# Exploring a minibinder for a rhodanese-related sulfurtransferase

The target is a rhodanese-related sulfurtransferase from Bradyrhizobium sp. STM 3843.

Target sequence: MSDTKEAAIRDGSEQQMDHLTWLTRWYASQCNGSWEHQNGVKLDTLDNPGWILTINLEETDLENRQFEPQRNGTKSQAYDPTKVTSWWICRVEKKKFIAACGPSDLPEIVSIFRNWVDQANREKSTRDAD

Starting binder: QLKTPEELEQEAIEFLGELGDDPGYRKWIRHFLRNGGSERSANFAQLTEEEQEKMKELHEEAKEWLASQ

Here is the predicted structure of the unmutated complex.
Amino acid sequence: MSDTKEAAIRDGSEQQMDHLTWLTRWYASQCNGSWEHQNGVKLDTLDNPGWILTINLEETDLENRQFEPQRNGTKSQAYDPTKVTSWWICRVEKKKFIAACGPSDLPEIVSIFRNWVDQANREKSTRDAD
Amino acid sequence: QLKTPEELEQEAIEFLGELGDDPGYRKWIRHFLRNGGSERSANFAQLTEEEQEKMKELHEEAKEWLASQ
Repeated sequence: MSDTKEAAIRDGSEQQMDHLTWLTRWYASQCNGSWEHQNGVKLDTLDNPGWILTINLEETDLENRQFEPQRNGTKSQAYDPTKVTSWWICRVEKKKFIAACGPSDLPEIVSIFRNWVDQANREKSTRDAD
Repeated sequence: QLKTPEELEQEAIEFLGELGDDPGYRKWIRHFLRNGGSERSANFAQLTEEEQEKMKELHEEAKEWLASQ
């Protein structure tokens, strides 16, 4: 039988949660009557085409956490919507998570942020357990 | 005295370092400074905040040069 509550948690909807629902819950968890007045999540489109996602990290558990920049694809993105390839760049700069990607890659950059948050939570949970 | 578009392009190339050596970025720099200035491009979005500010400054200078013609 399962040795830990981790198996029971994995059977819950949280492990199977799509990335958009996860992001909305993360945002809601940061809202406290103050943070959301000057902070938040911005999502916009790029005309190459693509997406840009910006998340303010100030006053969150991630504010001072290191993030290893991630890049997939070529350095430059020529405008050609008929030859779309997957690409992204994710970095943290001045306490903001900043990610840009191709038109089909928005789930990937959200998952990169999600994994980074999940890593931080696992590290915090390990320290709290002892 | 106003800098020419070619001088502004070279300044951008030097400021962007390794990105300025990439042929695709050089094409984009020329286009950004001479025609569009679009901050919605993927190449602009990939730049750091300092690089974005520099590109916007150079684009303003390019517009001043064009207006003087």

Every structure and change in binding described here is a computed prediction, not a measurement.

## 1. Q46S

Does the binder replacement Q46S do anything to predicted binding?

Result: Yes, it weakens it. In the starting design, our first reference, Q46 in helix 3 hydrogen-bonds to target R71, K75 and R91 and rests against I89. The mutant has no reliable bound pose, perhaps because serine is too short to fill this site.

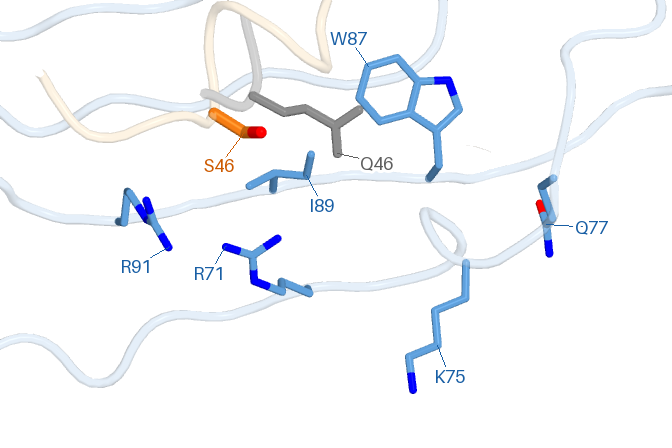
Q46S, with the old side chain gray, the new one orange, and target residues including R71, K75, I89 and R91 blue. These views use one predicted model apiece and draw its polar contacts as dashes; a bond that most other predictions lack is treated as absent in the text.

## 2. G24S, N43D and L47E

Is predicted binding preserved, improved or reduced following G24S, N43D and L47E?

Result: Greatly reduced. In the reference, binder G24 grazes target S76, binder N43 touches S76 and hydrogen-bonds to the target's Q77 backbone, and binder L47 bonds through its backbone to target R91. The mutant cannot be placed with confidence, so whether the added negative charges are responsible remains unclear.

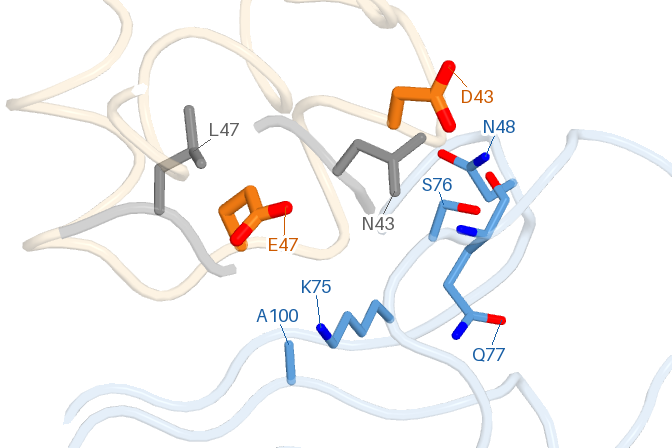
N43D and L47E laid onto the reference pose, with target N48, S76, Q77 and A100.

## 3. L47V

What is the predicted effect of L47V on binding?

Result: Negative. This binder loop residue holds target R91 through a backbone hydrogen bond, which valine could also make, yet no convincing complex emerges. Valine branches close to the backbone and may favor a different loop shape.

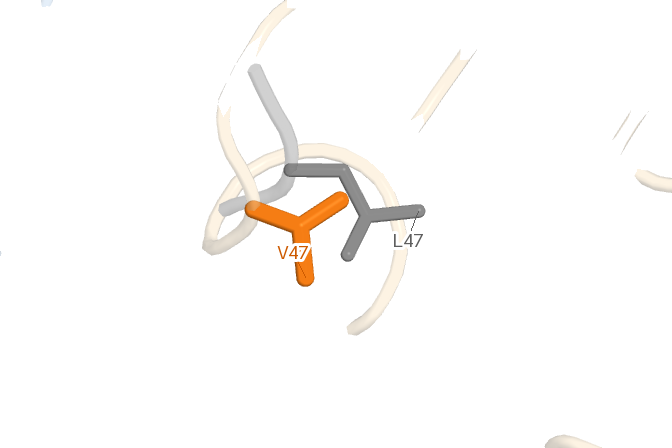
L47V, with no target residue close enough to be drawn.

## 4. L19F and E49P

Is it true that L19F and E49P would leave binding unaffected?

Result: No, binding is predicted to drop. Binder L19 lies against target K75. Binder E49, in helix 4, forms a salt bridge with target K94 and a backbone hydrogen bond with E93. Proline removes both the charge and the backbone NH, a plausible cost, but the mutant's pose is uncertain and L19F could contribute.

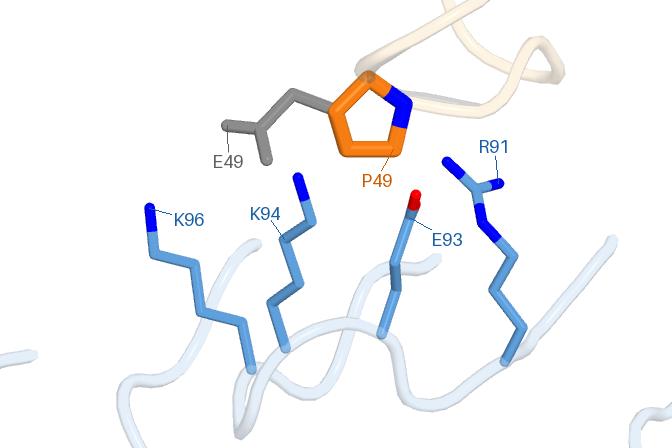
E49P laid onto the reference pose, near target R91, E93, K94 and K96.

## 5. E18F and L19F

Do E18F and L19F change predicted binding at all?

Result: Not really, they are neutral together. Binder loop residue E18 has no stable contact, whereas F18 lies against target R71 and K75 and makes a backbone hydrogen bond to K75. However, binder F19 only brushes target K75 and I89, and binder Q46 loses its hydrogen bond to target R71. Gains and losses may cancel, and the reference stays.

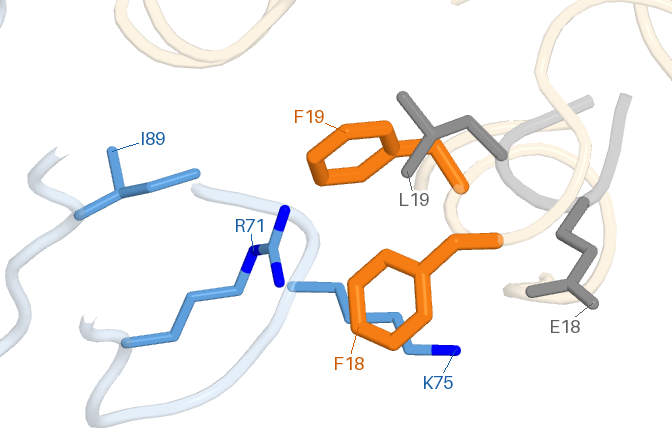
E18F and L19F beside target R71, K75 and I89.

## 6. E18F, N43Y and Q46L

With E18F, N43Y and Q46L, is modelled binding preserved, improved or reduced?

Result: Greatly improved, and this mutant becomes the reference. The pose shifts. Binder L46 gives up glutamine's side-chain hydrogen bonds and settles against target I52, I89, I98, A99 and A100, keeping its backbone bond to R91. Binder F18 meets target P69 and R71, with a backbone hydrogen bond to R71, while binder Y43 has no lasting contact.

Elsewhere, binder L19, R40 and A45 gain packing against target R91, D47 and I52, respectively. Binder Y25 leaves target S76, and binder L47 and E49 lose their backbone bonds to the target. Covering a hydrophobic patch on the target's strands with leucine is an appealing explanation, but the credit cannot be divided among the replacements.

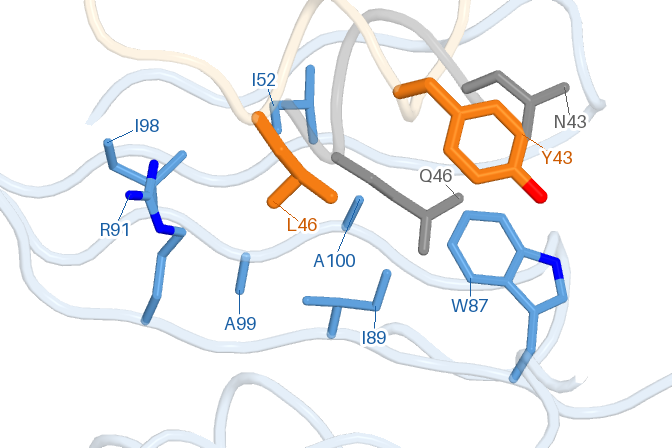
Q46L and N43Y with target I52, W87, I89, R91, I98, A99 and A100.

## 7. F18E, L19V and L46A

In short, what is the computed effect of F18E, L19V and L46A on binding?

Result: Strongly negative. Glutamate removes the ring lying on target P69 and R71, valine shortens the side chain touching R91, and alanine can cover little of the patch around I52 and I98. No dependable pose remains, plausibly because so much nonpolar surface disappears at once.

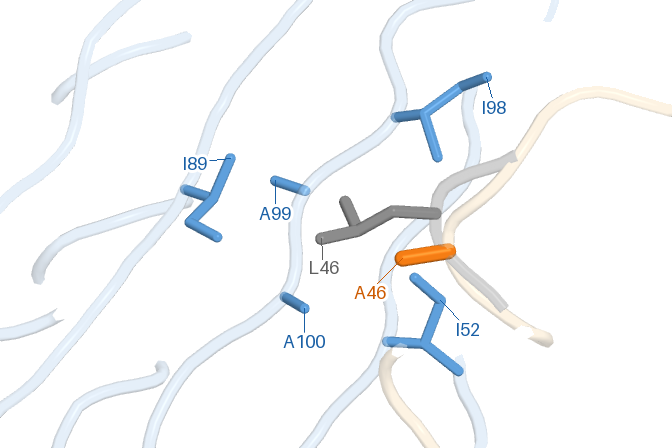
L46A laid onto the reference pose, facing target I52, I89, I98, A99 and A100.

## 8. D21I

Would D21I leave binding to the target unaffected?

Result: No, computed binding falls. Binder D21 sits in a loop and only skims target R71, and isoleucine finds no consistent partner. The contacts do not explain the loss, though aspartate may help through a longer-range attraction to arginine.

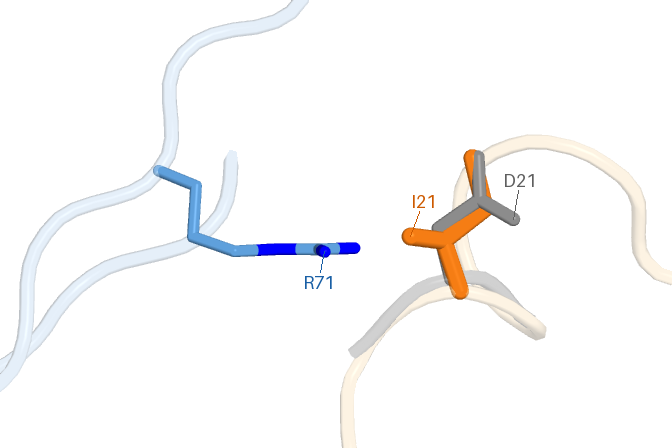
D21I near target R71.

## 9. L19S and R40K

Do L19S and R40K make any difference to predicted binding?

Result: Yes, they weaken it sharply. Binder L19 leans on target R91, while binder R40 hydrogen-bonds to target T45 and pairs backbone to backbone with D47. Serine removes most of a hydrophobic side chain, whereas lysine keeps the charge but has fewer hydrogen-bond donors. The mutant has no trustworthy pose, and this pair alone cannot show which replacement matters.

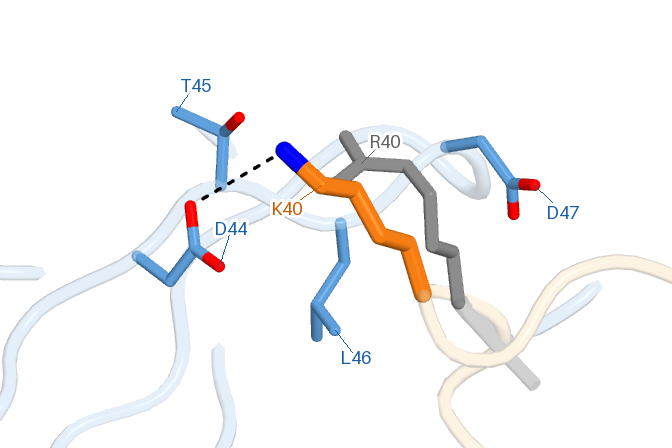
R40K beside target D44, T45, L46 and D47.

## 10. G24Q, R40Y and T48Q

Is binding expected to be preserved, improved or reduced after G24Q, R40Y and T48Q?

Result: Much reduced. Binder G24 has no regular partner, but binder R40 runs along target T45 and D47, and binder T48 sits against target E93 and K94. The mutant does not dock convincingly. Losing a positive charge beside an acidic stretch of the target is one possible cause.

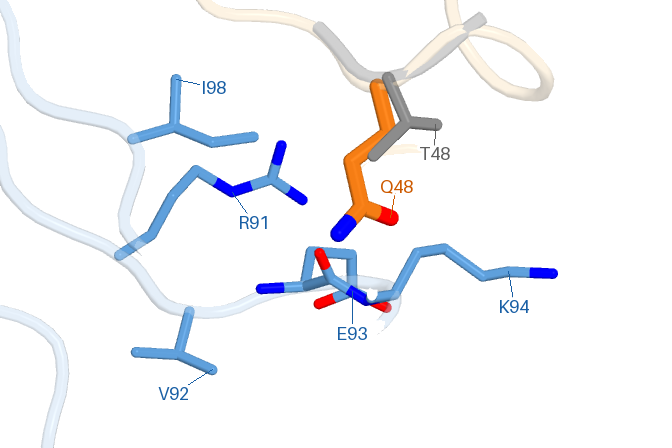
T48Q laid onto the reference pose, near target R91, E93, K94 and I98.

## 11. F18I, A42G and E50Y

How do F18I, A42G and E50Y affect predicted binding, in brief?

Result: Very negatively. F18I removes the ring against target P69 and R71. A42G removes the methyl group touching target W87 and may loosen helix 3, while E50Y gives up the charge that pairs with target K94. Any of these could explain why no clear pose is found.

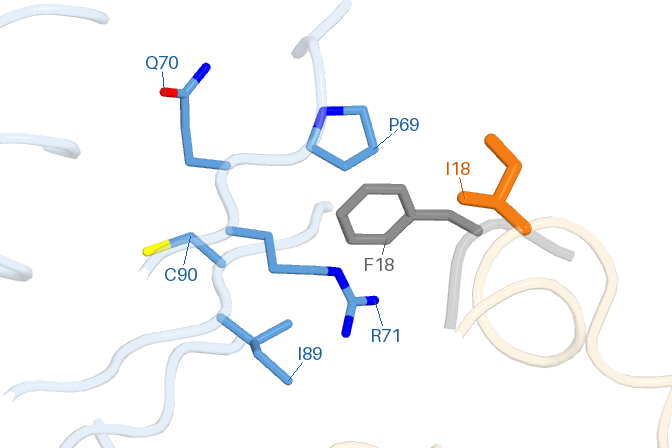
F18I with target P69, Q70, R71, I89 and C90.

## 12. G24A, T48G and E51D

Is it true that binding would be unchanged by G24A, T48G and E51D?

Result: No, it is expected to drop. Binder A24 only brushes target K75. Binder G48 loses threonine's packing against target E93 and K94 and merely grazes I98. Shortening binder E51 moves its salt bridge from target R91 to K94.

Binder Y43, E49 and E50 gain contacts, but F18 loses its backbone bond to target R71, and binder L46 loses touch with target I52. These losses may outweigh the gains.

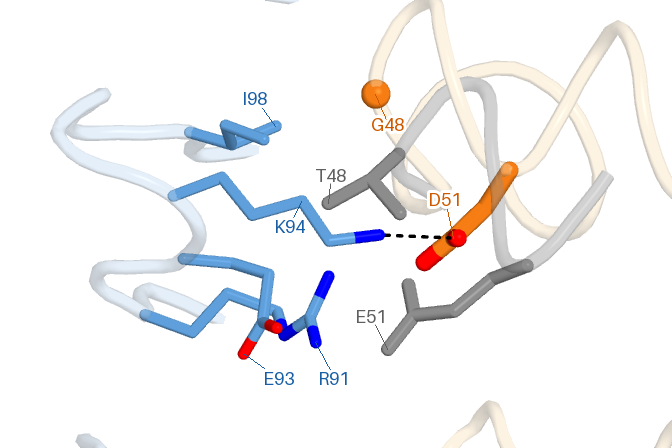
E51D and T48G beside target R91, E93, K94 and I98.

## 13. S41D

Does S41D do anything to modelled binding?

Result: Yes, it strengthens it, and S41D joins the reference. Binder loop residue S41 makes only glancing contact with target L46, D47 and N48, whereas aspartate hydrogen-bonds to N48. Next door, binder R40 gains salt bridges with target D44 and D47, so the replacement may also help by positioning its neighbor.

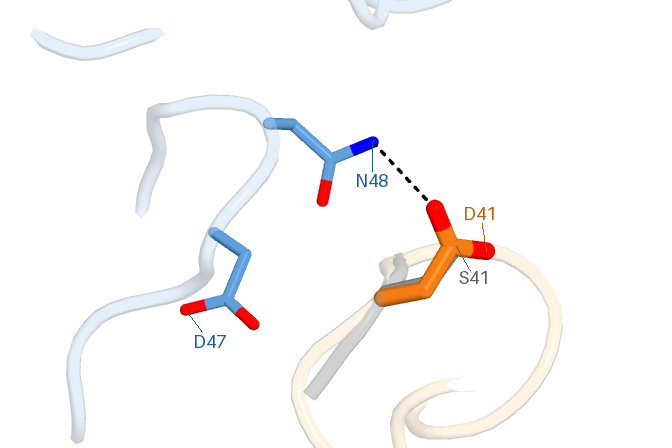
S41D beside target D47 and N48.

## 14. A45P

Does A45P preserve, improve or reduce predicted binding?

Result: It reduces it greatly. Binder A45 touches target I52, and proline keeps that contact while adding target L46, so the contacts do not account for the drop. Proline lacks a backbone NH and restricts backbone geometry, which may disturb helix 3 right beside binder L46.

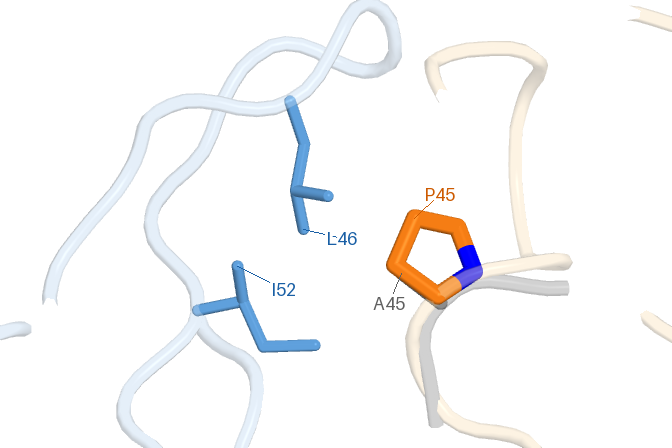
A45P with target L46 and I52.

## 15. F18W and R40K

What is the predicted effect of F18W and R40K on binding?

Result: Positive, and both enter the reference. Binder W18 keeps the contacts with target P69 and R71, spreads onto Q70 and I89, and makes a backbone hydrogen bond to R71. Binder K40 retains the salt bridge with target D44 and the bonds to the T45 and D47 backbones, but loses the D47 salt bridge and the bond to T45's side chain.

The larger ring plausibly supplies the gain, although neither replacement is tested alone. Lysine's acceptability here also points toward L19S as the problem in mutant 9.

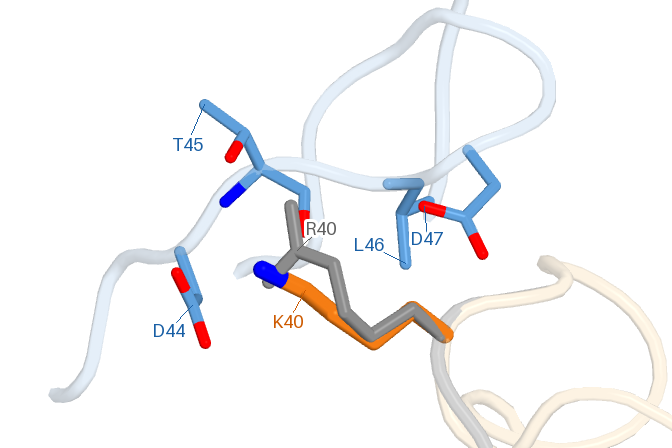
R40K alongside target D44, T45, L46 and D47.

## 16. A42F, E50R and E51K

Would binding be unaffected by A42F, E50R and E51K?

Result: No, predicted binding falls steeply. Binder E50 and E51, in helix 4, form salt bridges with target K94 and R91, respectively, so reversing their charges probably brings repulsion. Phenylalanine may also crowd the spot where binder A42 meets target N48 and W87. With no credible pose, these causes cannot be separated.

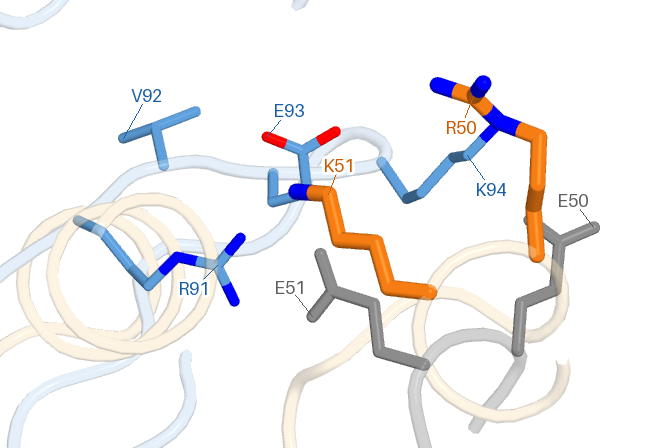
E51K and E50R laid onto the reference pose, near target R91, E93 and K94.

## What this target wants from a binder

The best design is mutant 15, which carries E18W, R40K, S41D, N43Y and Q46L relative to the start. It is predicted to bind far better than the starting design, and its interface is modelled with confidence.

Final binder: QLKTPEELEQEAIEFLGWLGDDPGYRKWIRHFLRNGGSEKDAYFALLTEEEQEKMKELHEEAKEWLASQ

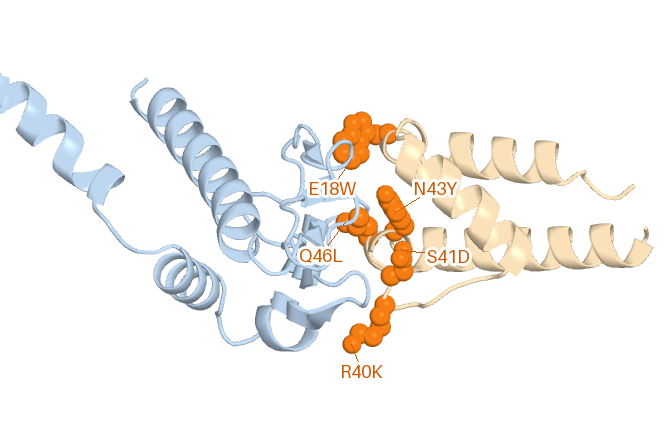
The final complex, with the target pale blue, the binder pale orange and the side chains that differ from the start as orange spheres.

The predictions favor leucine at binder position 46, covering the target's hydrophobic patch of I52, I89, I98, A99 and A100, and a large aromatic residue at 18, against target P69 and R71. Binder L19 adds packing against target R91, while alanines at 42 and 45 fit against target W87 and I52.

Around this core, they favor complementary polar groups: lysine or arginine at binder position 40 for target D44, threonine at 48 beside target E93 and K94, and glutamates at 50 and 51 for target K94 and R91. Aspartate at 41 helps on its own, although its bond to target N48 is not among the final design's steady contacts.

The clearest things to avoid are proline at binder position 45, serine at 46, valine at 47 and isoleucine at 21, each unfavorable when tried alone. Shrinking the hydrophobic contacts, changing the size of binder A42 and reversing the charges at 50 and 51 also look costly, though that evidence comes only from combined replacements.